# Reading a minibinder's interface with a nucleotidyl transferase domain

The surface covered by this 91-residue minibinder includes a helix with exposed phenylalanines, strands carrying acidic side chains, and a mostly polar loop leading into another helix. It belongs to a polymerase nucleotidyl transferase domain-containing protein from Cyanobacteriota.

Target sequence: MNYLGSSTLTAQIPIAHGLMISGESLKKICQHWQIVELSLFGSILREDFNVDSDIDVLVEFAAAARITFFDLDVIEQQLSQLFNRPVDVVTKPAIQQSHNPIRRQNILANSKVIYEQR

Starting binder: HSLEAKERRRKHIRKVRRQFFRKVKKIEKLEDGEERKRELLKAIDDVLRKVKNKRVRAVFLKARSIVENEPAEEVMRKLRELLDENPAEFQ

Every structure and binding effect here was computed by a predictive model, not measured. Each mutant was built from, and compared with, the best design so far, called the baseline.

## Helix 1 and the C-terminus

The binder bearing K6->S was predicted to engage the target more tightly than the starting design. In binder helix 1, lysine had only grazed the target's loop residue N100, whereas serine hydrogen-bonded to it. A short polar side chain probably met that amide more easily. This became the baseline.

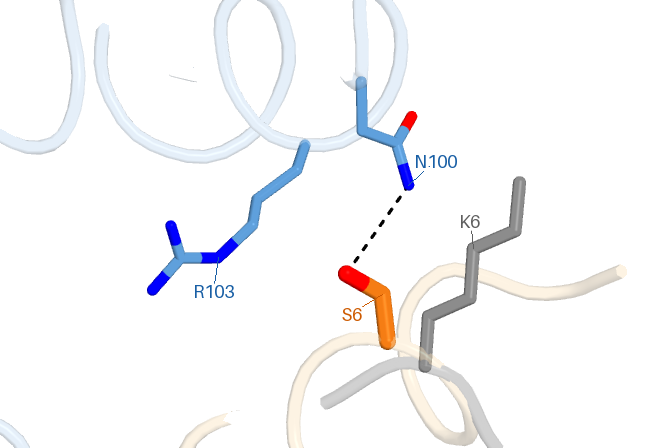
Binder K6->S near target N100 and R103, with the old side chain gray, the new one orange and target residues blue. In every panel, a dashed line is a polar contact in that particular model; only those that persist from model to model count as bonds in the text.

For the E7->D, R17->T and Q91->L mutant, the forecast was far worse binding. In helix 1, the shorter D7 lost a salt bridge to target R103 and sat near the like-charged target D56, while T17 gave up target F69 and E76. At the binder's C-terminus, L91 packed against the target but lost the hydrogen bonds to its T91 and R103. Any of these losses could have mattered.

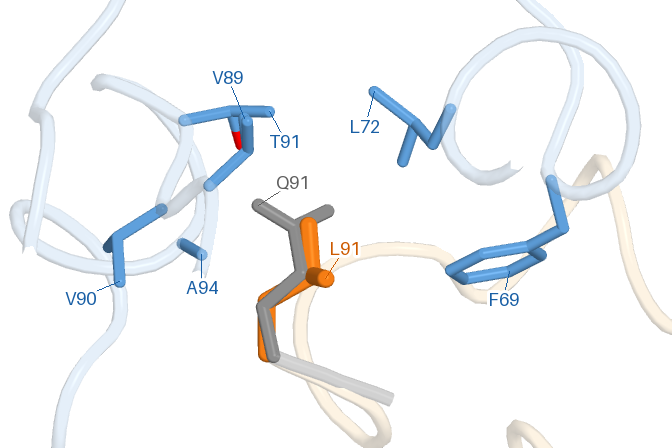
Binder Q91->L among target F69, L72, T91 and A94.

With F21->L and Q91->S, the modelled binder performed like the baseline, which stayed in place. Leucine in helix 1 preserved packing against target F69, F70 and D73. Serine shed glutamine's contacts with target V90, T91 and A94, but its backbone still hydrogen-bonded to target R103.

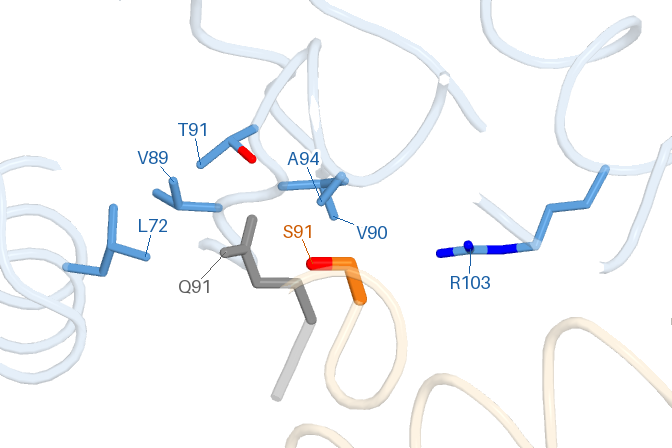
Binder Q91->S near target T91, A94 and R103.

Pairing L83->V with Q91->I impaired predicted binding. V83, in binder helix 4, still reached target F69, but I91 lacked the hydrogen bonds to target T91 and R103. Binder S6 and D84 lost hydrogen bonds too, so the cost may have been spread out.

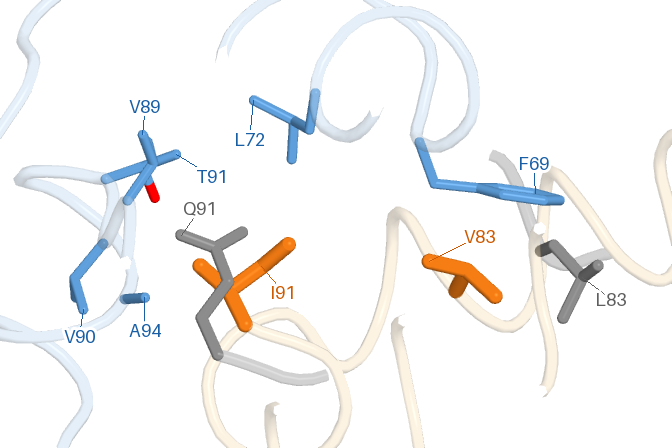
Binder L83->V and Q91->I with target F69, T91 and A94.

The mutant carrying S6->D and R14->H was expected to hold the target less tightly than the baseline. D6 kept the hydrogen bond to target N100, while H14 touched target D88 without arginine's salt bridge. Histidine is mostly neutral, which plausibly suited this acidic strand less well.

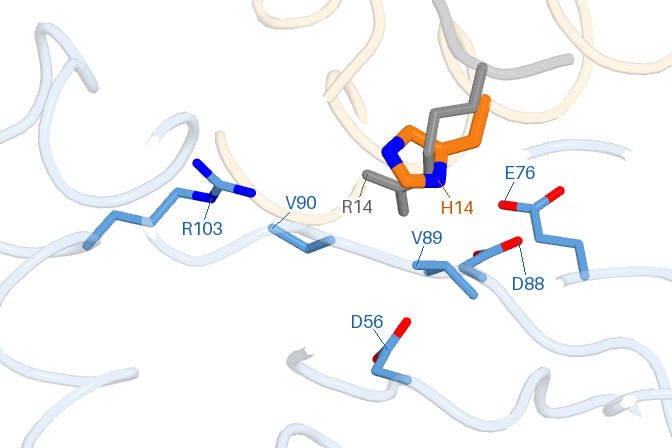
Binder R14->H facing target D56, D88 and V90.

Taken alone, Q91->W gave worse computed binding. Tryptophan leaned on target L72 and abandoned target T91, A94 and R103, while the neighboring binder F90 lost target F69. Bulk apparently could not replace glutamine's hydrogen bonds.

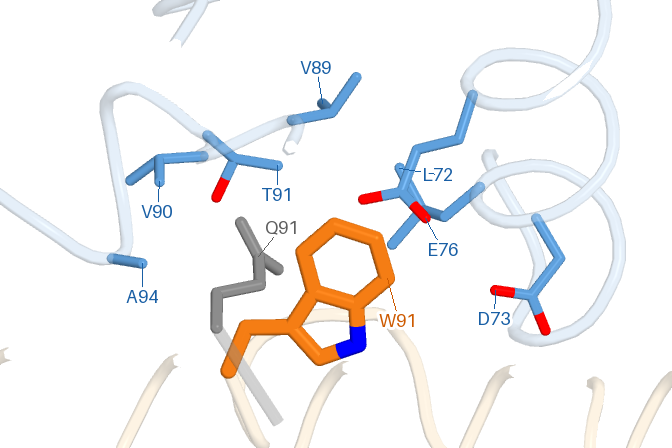
Binder Q91->W near target L72, T91 and A94.

## The target helix from F69 to E76

With F21->I and K25->V, the binder far outperformed the baseline in the prediction. I21 retained phenylalanine's partners, target F69, F70 and D73. A helical turn away, V25 settled against target F70, where lysine had made no lasting contact. Compact hydrophobic side chains may have covered the exposed rings better, though neither substitution was tested alone. Both were carried forward.

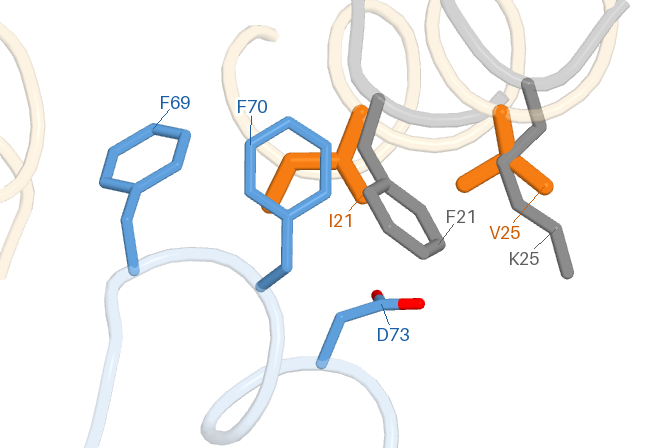
Binder F21->I and K25->V beside target F69, F70 and D73.

P87->M improved modelled binding. Proline in binder helix 4 had no consistent partner, whereas methionine reached target T68, F69 and L72, and binder Q91 also picked up target L72. The flexible nonpolar chain likely filled spare room, and removing proline may have steadied the helix. M87 joined the baseline.

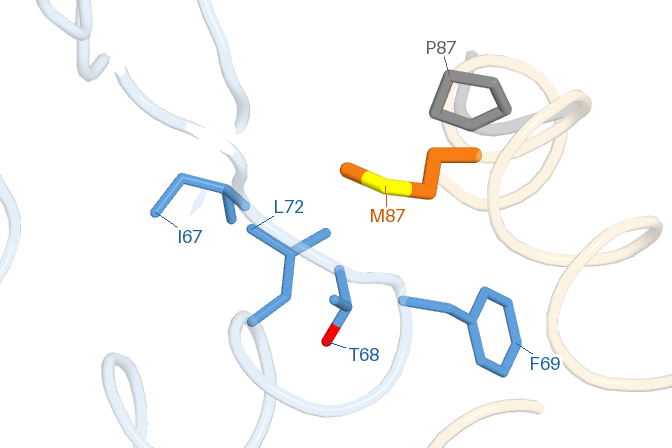
Binder P87->M beside target T68, F69 and L72.

The binder bearing R18->H was predicted to engage the target about as tightly as the baseline. Salt bridges to target E76 and D88 gave way to a hydrogen bond with target D73, perhaps in compensation. The baseline kept arginine.

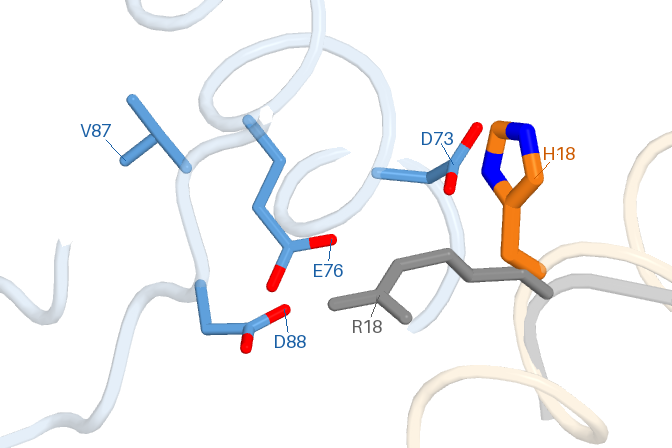
Binder R18->H near target D73, E76 and D88.

## The acidic strands, the H99 loop and neighboring helices

For K11->A, E89->D and Q91->R together, computed binding was far worse. Alanine could not reproduce lysine's salt bridges to target D56 and D88, D89 lost a glancing contact with target H99, and R91 retained only target A94. Binder S6 and R55 also let go of the target's loop, making the cost hard to assign.

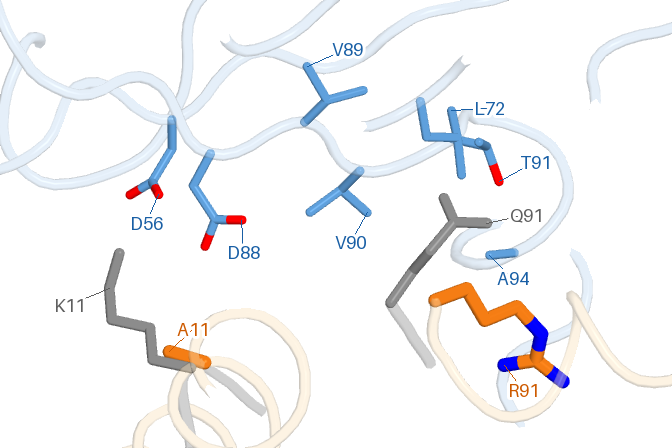
Binder K11->A and Q91->R with target D56, D88, T91 and A94.

With I21->Y, V24->M and R55->L, the modelled binder underperformed the baseline. M24 still met target F70, but Y21 lost target F69 and binder V25 lost target F70, possibly through crowding. In binder helix 3, leucine could not supply arginine's hydrogen bond to target H99.

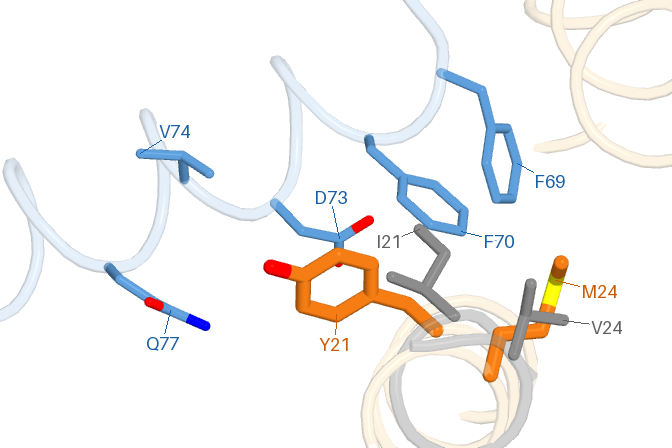
Binder I21->Y and V24->M near target F69, F70 and D73.

Combining R10->Q, I21->G and A88->W left predicted binding about the same, and none was kept. Q10 rested against target R103 without arginine's like charge, and W88 kept alanine's contact with target A94. Glycine largely vacated target F69 and F70, but binder F20 and L83 gained contacts with those rings, which may have compensated.

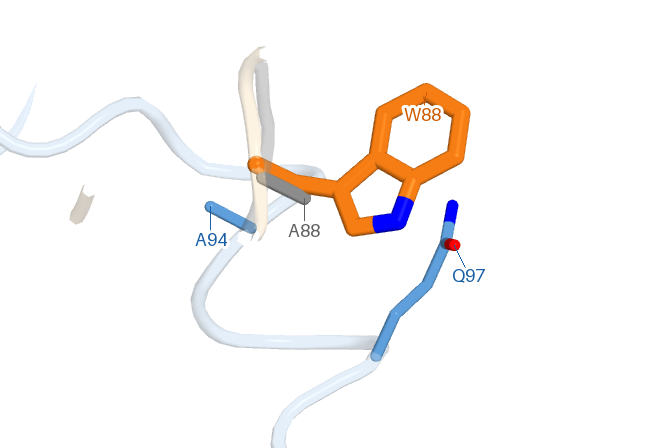
Binder A88->W beside target A94 and Q97.

The mutant carrying L3->I and R55->K was expected to bind about as tightly as the baseline, and was set aside. Near the binder's N-terminus, I3 kept target N106 and exchanged target R103 for I102. K55 lost arginine's packing against target H99 but preserved the hydrogen bond, as suits a conservative swap.

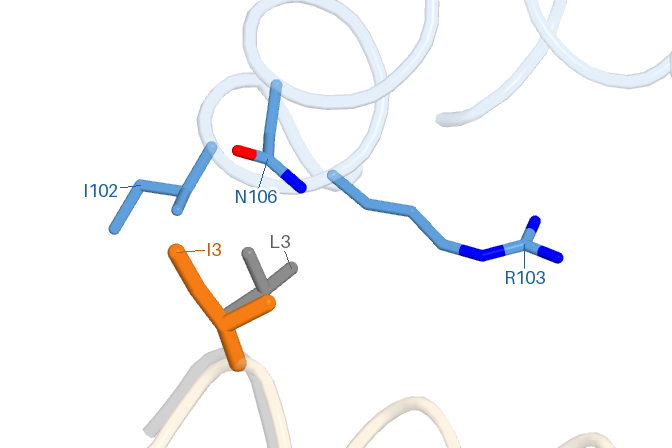
Binder L3->I near target I102, R103 and N106.

For F20->D with R55->V, the forecast was far worse binding. Valine lost target H99 altogether. Binder F20 had only brushed target F69, and aspartate made no stable contact, but a charge near that hydrophobic patch may have been costly too.

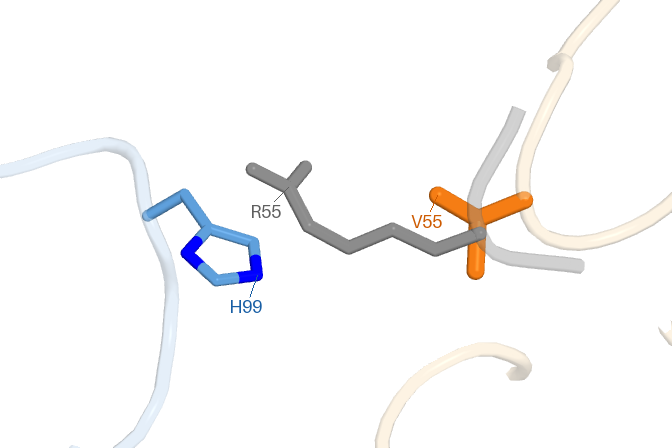
Binder R55->V opposite target H99.

With I21->R, D84->G and Q91->R, the binder fell far below the baseline in predicted binding. The old residues had engaged the target's phenylalanines, its F69 backbone and its T91, respectively. The mutant could not be placed reliably on the target, so no new contacts can explain the result.

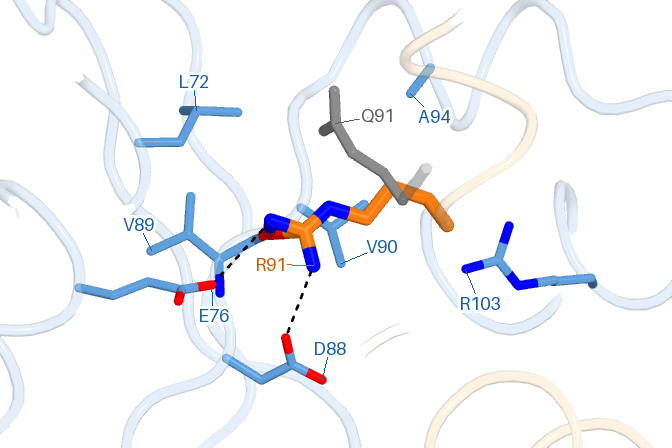
Binder Q91->R with target L72, V90, A94 and R103.

## The target helix around R103

Together, R10->H, R22->H and F60->M improved computed binding, and all were carried forward. H10 stayed against target R103 without arginine's positive charge, plausibly easing repulsion. Binder positions 22 and 60 had no persistent target contact before or after, but indirect contributions remain possible.

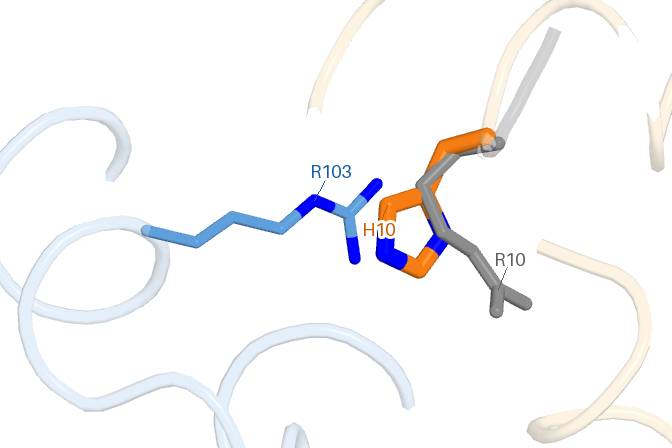
Binder R10->H beside target R103.

The binder bearing L3->E and A88->I was predicted to engage the target about as tightly as the baseline. E3 traded packing against target I102 and N106 for a hydrogen bond to the latter, and I88 added target P93 alongside A94. The changes may have balanced out, and neither was kept.

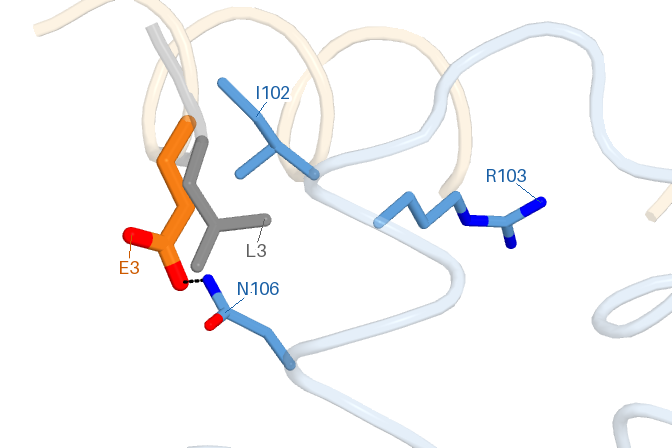
Binder L3->E near target I102, R103 and N106.

## The whole interface

The best design combined K6->S, R10->H, F21->I, R22->H, K25->V, F60->M and P87->M, and its predicted binding was far better than the starting design's.

Final binder: HSLEASERRHKHIRKVRRQFIHKVVKIEKLEDGEERKRELLKAIDDVLRKVKNKRVRAVMLKARSIVENEPAEEVMRKLRELLDENMAEFQ

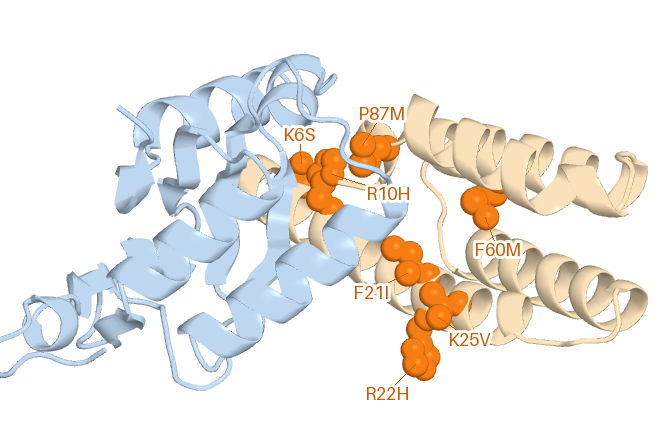
The final complex, with the target pale blue, the binder pale orange and side chains that differ from the start as orange spheres.

The predictions favored hydrophobic cover for target F69, F70 and L72: compact side chains at binder positions 21, 24 and 25, and methionine at 87. Around that patch, they favored binder K11, R14 and R17 facing the target's acids, serine at 6 for target N100, and a long hydrogen-bond donor at 55 for target H99. A mostly neutral binder residue at 10 may suit target R103. Many of these preferences rest on combined substitutions.

At binder position 91, the predictions favored glutamine and tolerated serine in one combination, and both kept the backbone hydrogen bond to target R103. Binder positions 3, 18 and 88 appeared more forgiving. The mutants they disfavored placed large hydrophobic residues or arginine at 91, introduced charge at 20 or 21, or removed the positive charge at 11, 14, 17 or 55.